# Mutating a minibinder against a Neisseria phage associated protein

Target, phage associated protein from Neisseria: MKFPTHLLRPHYAVLLGLPDNASLTIPLHPFKWHEDYDEEETEIRLDSIRLPSLQPEDLIGRTFRFPLNDAAATRTTPYIDGSIYLDNVHHPIDIESLTFQANADGSVSVTIKGVYRFECEGLEDYVDTPFTLTTTVGFTEPDEG

Starting minibinder: MSEEEAAEVIRRLREIKDKDAVGSLDLYLLEEVVRMGNEEAYEVTQDLFDNSTHRYIRRRALSLINIYEQRFLNQ

This is the structural model for those sequences.
Amino acid sequence: MKFPTHLLRPHYAVLLGLPDNASLTIPLHPFKWHEDYDEEETEIRLDSIRLPSLQPEDLIGRTFRFPLNDAAATRTTPYIDGSIYLDNVHHPIDIESLTFQANADGSVSVTIKGVYRFECEGLEDYVDTPFTLTTTVGFTEPDEG
Amino acid sequence: MSEEEAAEVIRRLREIKDKDAVGSLDLYLLEEVVRMGNEEAYEVTQDLFDNSTHRYIRRRALSLINIYEQRFLNQ
């Protein structure tokens, strides 16, 4: 069955780290995905992102692409180590692309295209599910420590 | 985490014979120890990358290898 991915709503995103090893953290708005479970508060994490720069002006207007089905990770393969934490398990996410755009108000948006790999660790009977997700992205830690 | 907690994470991971049976929580705890600059964690992570056939365990291990090398061995 398909996971109700409309529930996976990004709050914001933060891109930090080094250009050769950046991380994008995406807290989600709280949601309830199973009637027997309490409301979930979780996030999507994308690690090992290789970008030419973390300066917003170098990212805006560009799309960065990554292999979806990397049969063997190597030190030179441009992959993203993505995951979503659900039901006490980190479920893998494969990322196809990241697109950065400037908004009229001066903020920056990222559009993320990929596949939730729910079959890997097993999340009920949910199948792997393609997705596109857009949210604002900050380049400094938020005020929470 | 404390040095004692880090040693426990490493000890547990070293006891796992089937490297494809490493759990996702153990991998995320290993990340914390790797970020501390613990050389034994780096060695355990390299062993996972070399000996696992599970593509997501290998991908996670390679991420941690890159973190350690970039922060503590690189420059």

All structures and binding outcomes here were computed, and none was measured by experiment.

## Trial 1: R55→A + Y56→N

R55→A + Y56→N ranked far worse than the starting design. In binder helix 4, R55 had formed a salt bridge with target D94, while Y56 hydrogen-bonded to D94 and packed against target P92 and C120. The variant had no reliable pose, plausibly because it gave up both a charge pair and an aromatic surface.

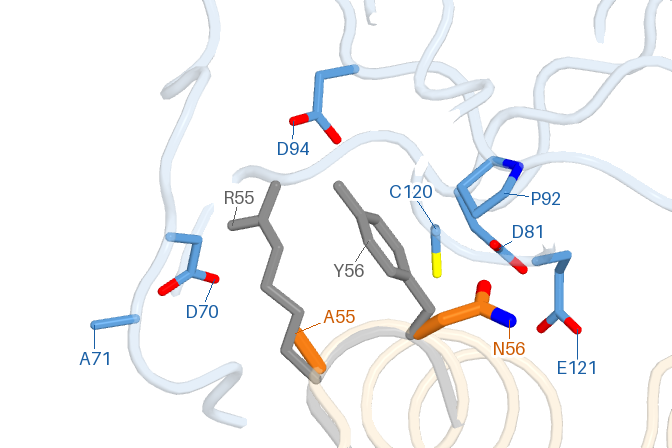
R55→A + Y56→N, overlaid on the earlier pose near target P92, D94 and C120, with old side chains gray, new ones orange and target residues blue. Only one of the repeated predictions is pictured each time, with dashes for its possible hydrogen bonds; the text goes by what most predictions agree on, which may be fewer bonds.

## Trial 2: R55→Y + Q70→A

The predicted effect of R55→Y + Q70→A was strongly negative. Tyrosine could not replace arginine's charge beside target D94, and alanine removed the amide that had hydrogen-bonded to target N21. Either loss might explain the uncertain placement of the binder.

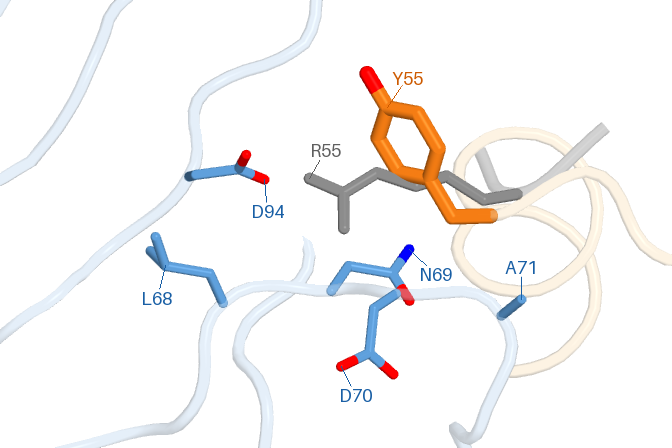
R55→Y near target L68, N69 and D94.

## Trial 3: F49→L + L62→G

F49→L + L62→G scored far below the starting design. F49, in binder helix 3, had only grazed target A73, whereas L62 in helix 4 rested against target A73, T74, R75 and Y79. Glycine removes that packing and tends to destabilize helices, making it the likelier reason that no dependable complex emerged.

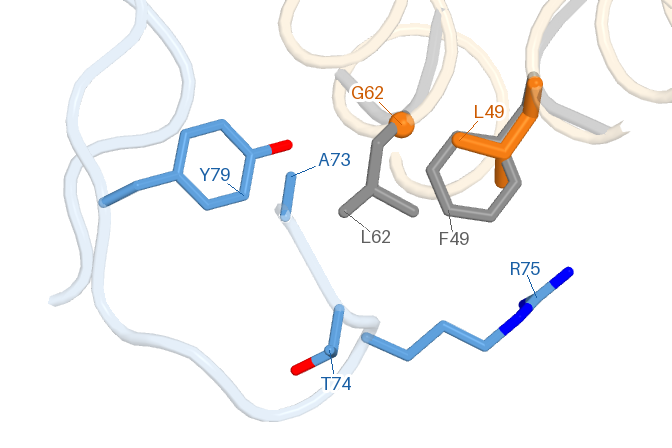
F49→L + L62→G, overlaid on the earlier pose beside target A73, T74, R75 and Y79.

## Trial 4: K19→P + R71→Y

K19→P + R71→Y was predicted to boost binding, and this variant became the working design. Neither binder position, 19 in a loop or 71 in helix 4, touched the target consistently before or after, so the contacts did not explain the gain.

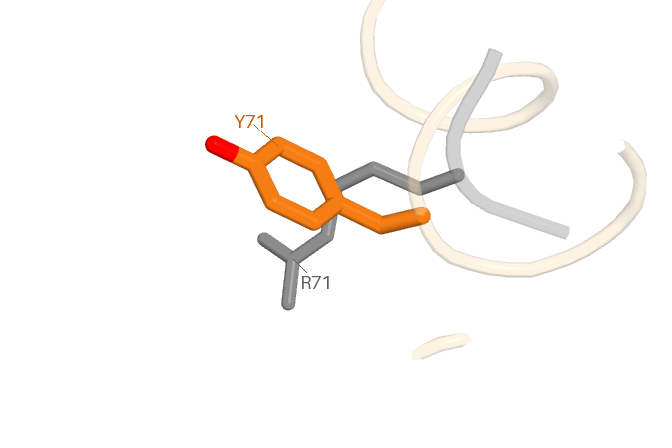
R71→Y, with no target residue near enough to draw.

## Trial 5: N66→D + Q70→A

With N66→D + Q70→A, predicted binding improved, and both mutations were carried forward. In binder helix 4, N66 had merely brushed target N21. D66 gained a salt bridge with target R50, a hydrogen bond to Y79 and a backbone hydrogen bond to N21. A70 packed against N21, giving up glutamine's hydrogen bond there and its contact with target L18.

Pairing a carboxylate with R50 plausibly helped, though neither mutation was tested alone. The tolerance of A70 here also pointed toward R55→Y as the problem in trial 2.

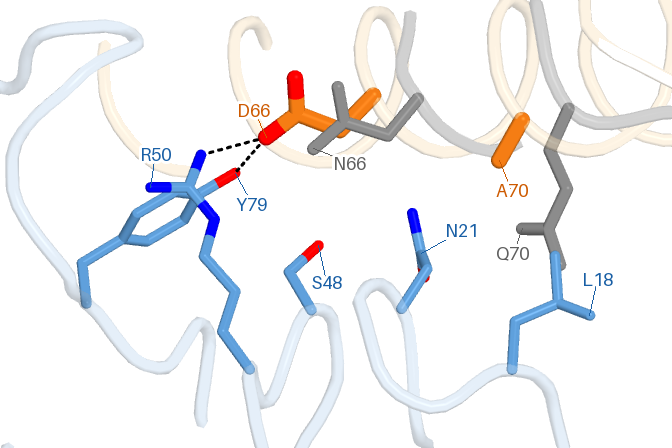
N66→D + Q70→A among target L18, N21, R50 and Y79.

## Trial 6: R59→I + L62→Y

R59→I + L62→Y ranked far worse than the working design. From binder helix 4, R59 had formed salt bridges with target D81 and D94 and hydrogen bonds to the backbone of I80, G82 and I93. Isoleucine's side chain can do neither, and tyrosine may have been too bulky for leucine's place. The model could not settle on a pose.

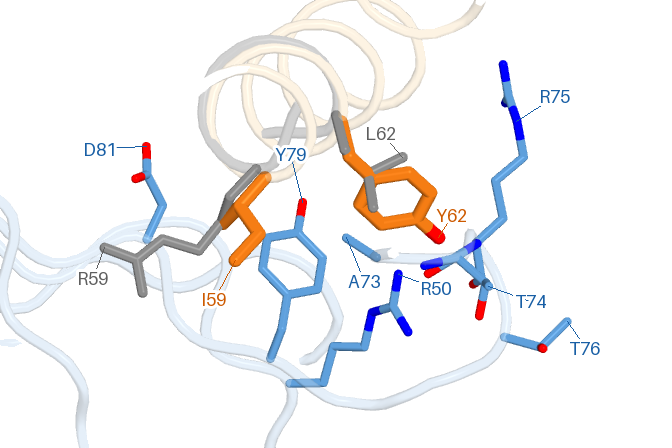
R59→I + L62→Y, overlaid on the earlier pose near target A73, T74, Y79 and D81.

## Trial 7: Y71→H

Y71→H left predicted binding essentially unchanged and was not kept. In the working design, binder Y71 had come to rest against target L18, whereas histidine made no lasting contact. That packing therefore seemed to contribute little.

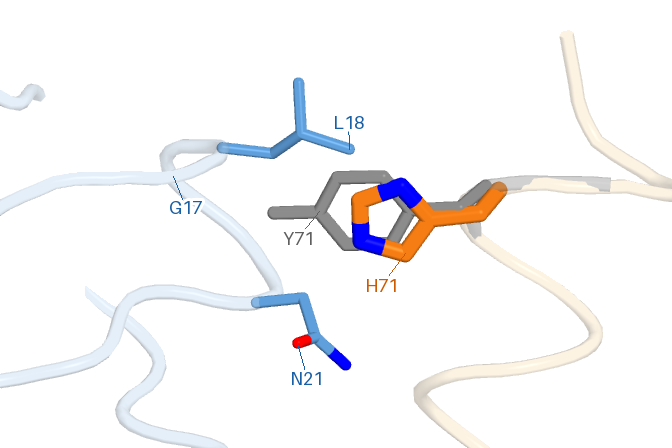
Y71→H near target G17, L18 and N21.

## Trial 8: R59→A + D66→T

R59→A + D66→T was predicted to diminish binding sharply. The pair removed the binder charges facing target D81 and D94 on one side and R50 on the other. No trustworthy pose remained, consistent with a need for complementary charge at one or both positions.

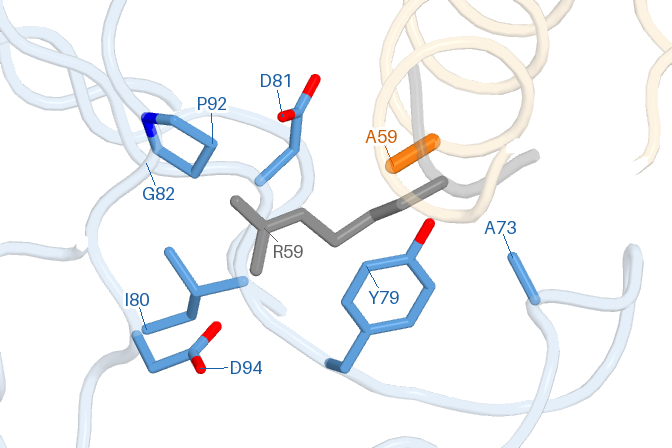
R59→A near target Y79, D81, G82 and D94.

## Trial 9: F49→Y

F49→Y scored about level with the working design, which retained F49. The added hydroxyl turned a glancing contact into a hydrogen bond with the backbone of target A73. Such a bond may do little more than replace one made with water.

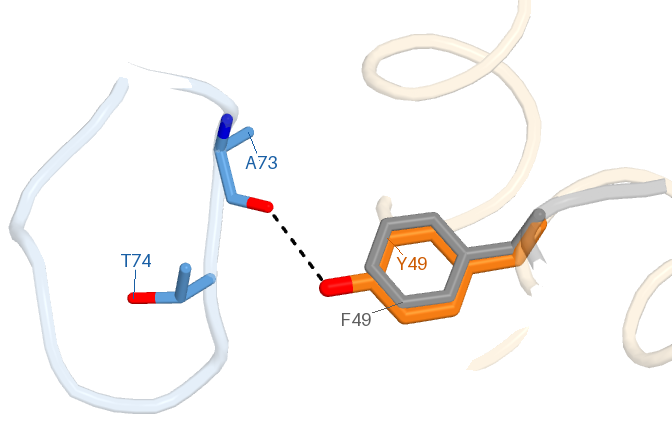
F49→Y beside target A73 and T74.

## Trial 10: S24→L + R59→L

Predicted binding was reduced by S24→L + R59→L. In binder helix 2, L24 traded serine's hydrogen bond to the backbone of target H90 for packing against P92 and E121. L59 still touched target Y79 but lost arginine's salt bridges and hydrogen bonds. Hydrophobic contact apparently could not make up for the missing polar bonds.

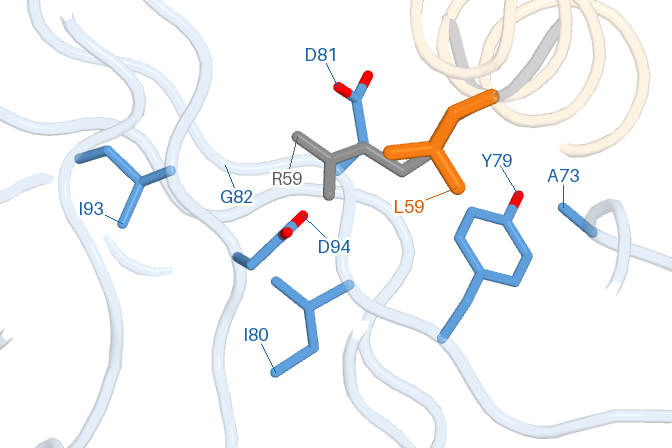
R59→L near target Y79, D81, I93 and D94.

## Trial 11: R55→S + L62→F

R55→S + L62→F scored far below the working design. Serine gave up the salt bridge to target D94, and phenylalanine put a rigid ring where leucine had fitted against target A73, T74 and Y79. The binder could not be placed reliably, and the two effects could not be separated.

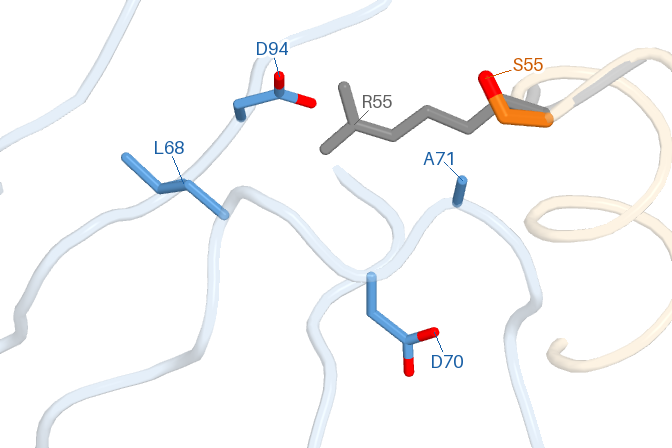
R55→S, overlaid on the earlier pose near target L68, D70 and D94.

## Trial 12: Y28→F + R35→Y

For Y28→F + R35→Y, both in binder helix 2, the predicted effect was negative. F28 packed on target H90 as tyrosine had. Y35 only skimmed target R45, removing a pairing of like charges. That relief might have been expected to help, so the contacts left the decline unexplained.

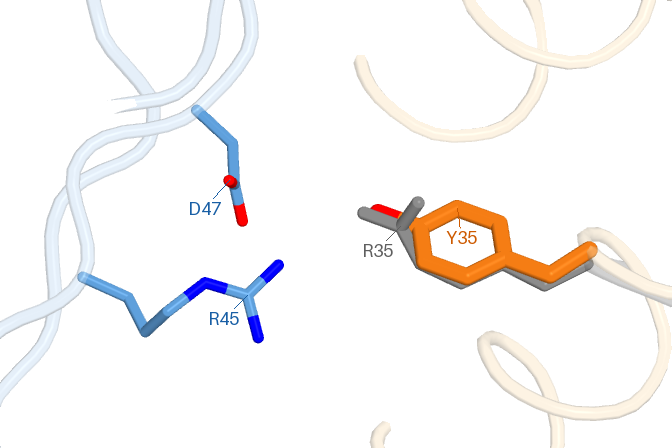
R35→Y near target R45 and D47.

## Trial 13: S24→N

S24→N ranked better and became the working design. Asparagine kept serine's hydrogen bond to the backbone of target H90, added one to E121, and packed against V89, H90 and E121. Binder Y28 also gained packing on target S83. As the only mutation, N24 earned the credit, probably because its amide could reach both polar partners.

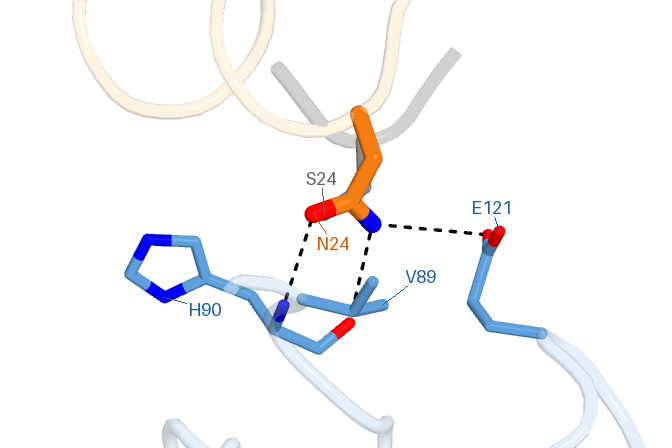
S24→N beside target V89, H90 and E121.

## Trial 14: L25→P + R60→K

Predicted binding was about the same with L25→P + R60→K, and neither was adopted. P25, in binder helix 2, lost leucine's faint contacts with target Y85, N88 and H90. In helix 4, R60 had formed salt bridges with target D47 and D81; lysine kept only the one to D81, while binder R35 picked up D47. Preserving the positive charge may have been enough.

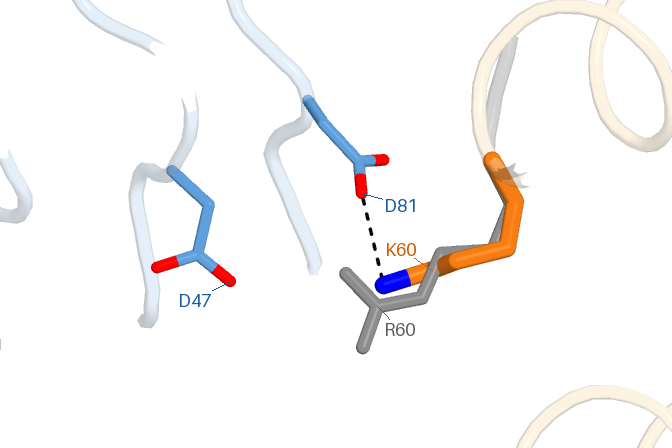
R60→K near target D47 and D81.

## Trial 15: N24→Q + Y56→M

N24→Q + Y56→M ranked far worse than the working design. The longer glutamine still bonded to the backbone of target H90 but lost V89 and E121. Methionine retained packing on target P92, without tyrosine's contacts to C120 and D94. Both sites lost interactions, so either could have driven the drop.

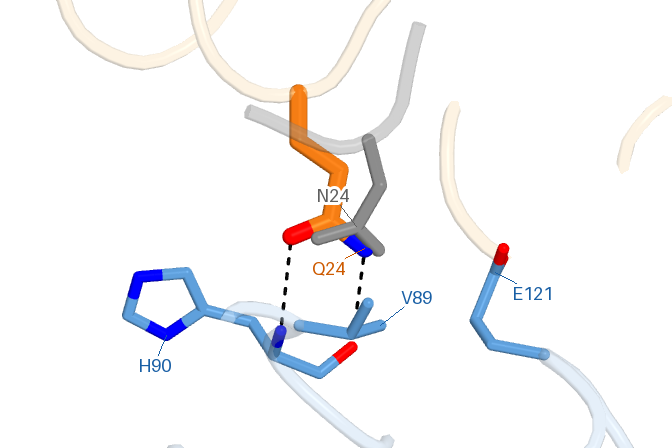
N24→Q beside target V89, H90 and E121.

## Trial 16: R60→V

R60→V was predicted to diminish binding greatly, leaving no credible pose. Valine is short, uncharged and poorly suited to helices, and it cannot pair with target D47 or D81. Set beside the tolerated lysine, this single mutation suggested that binder position 60 needed a long, positive side chain.

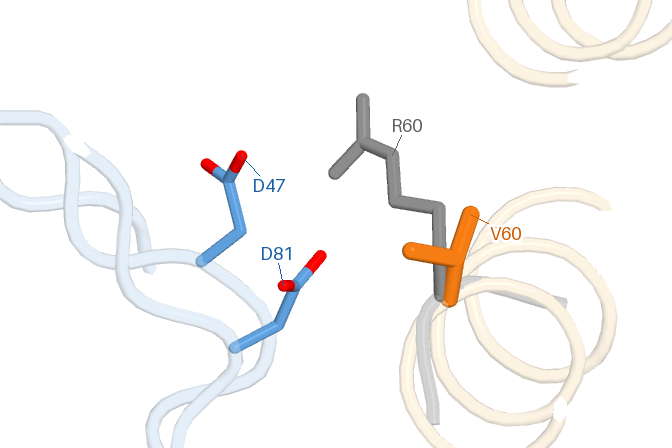
R60→V near target D47 and D81.

## Trial 17: N24→H + H54→V

The predicted effect of N24→H + H54→V was strongly negative. Histidine's ring may have fitted poorly where asparagine had linked target H90 and E121. H54, in a binder loop, had only brushed target C120, but valine could have altered the approach to helix 4. With no reliable pose, the cause stayed uncertain.

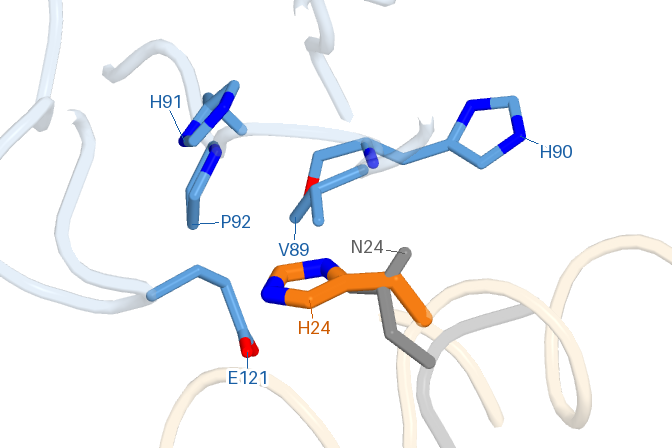
N24→H, overlaid on the earlier pose near target V89, H90 and E121.

## The final design

The best design came from trial 13 and carried K19→P + S24→N + N66→D + Q70→A + R71→Y. It ranked far better than the start, with a confidently predicted interface.

Final sequence: MSEEEAAEVIRRLREIKDPDAVGNLDLYLLEEVVRMGNEEAYEVTQDLFDNSTHRYIRRRALSLIDIYEAYFLNQ

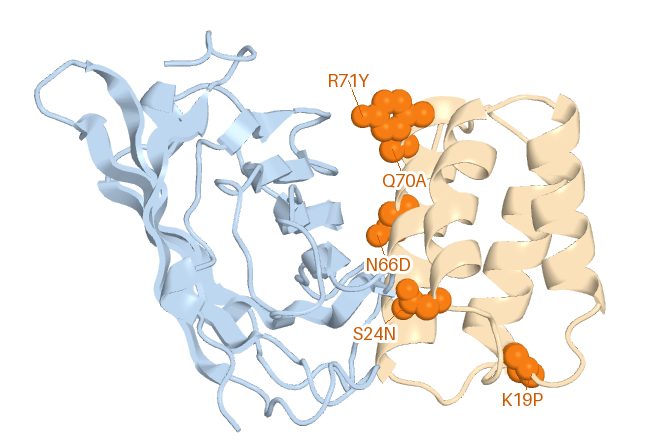
The final complex, with the target pale blue, the binder pale orange and side chains that differ from the start as orange spheres.

## What this target wants from a binder

The predictions favored positive side chains on binder helix 4 facing the target's acidic strand residues: R55 at D94, R59 at D81 and D94, and arginine or lysine at position 60 near D47 and D81. Every variant that removed one of these charges ranked worse, although only position 60 was tested alone.

Around those charges, the predictions favored binder Y56 against target P92, D94 and C120, leucine at 62 against target A73, T74 and Y79, and aspartate at 66 opposite target R50, together with A70. This evidence all came from paired mutations. On helix 2, the clearest preference was asparagine at 24, reaching target H90 and E121.

The changes to avoid, by these predictions, were neutral replacements for the three arginines of helix 4 at 55, 59 and 60 and, less certainly, glycine or aromatic rings at 62 and side chains larger than asparagine at 24. Gaining or losing a peripheral contact, as at binder positions 49 and 71, made little predicted difference.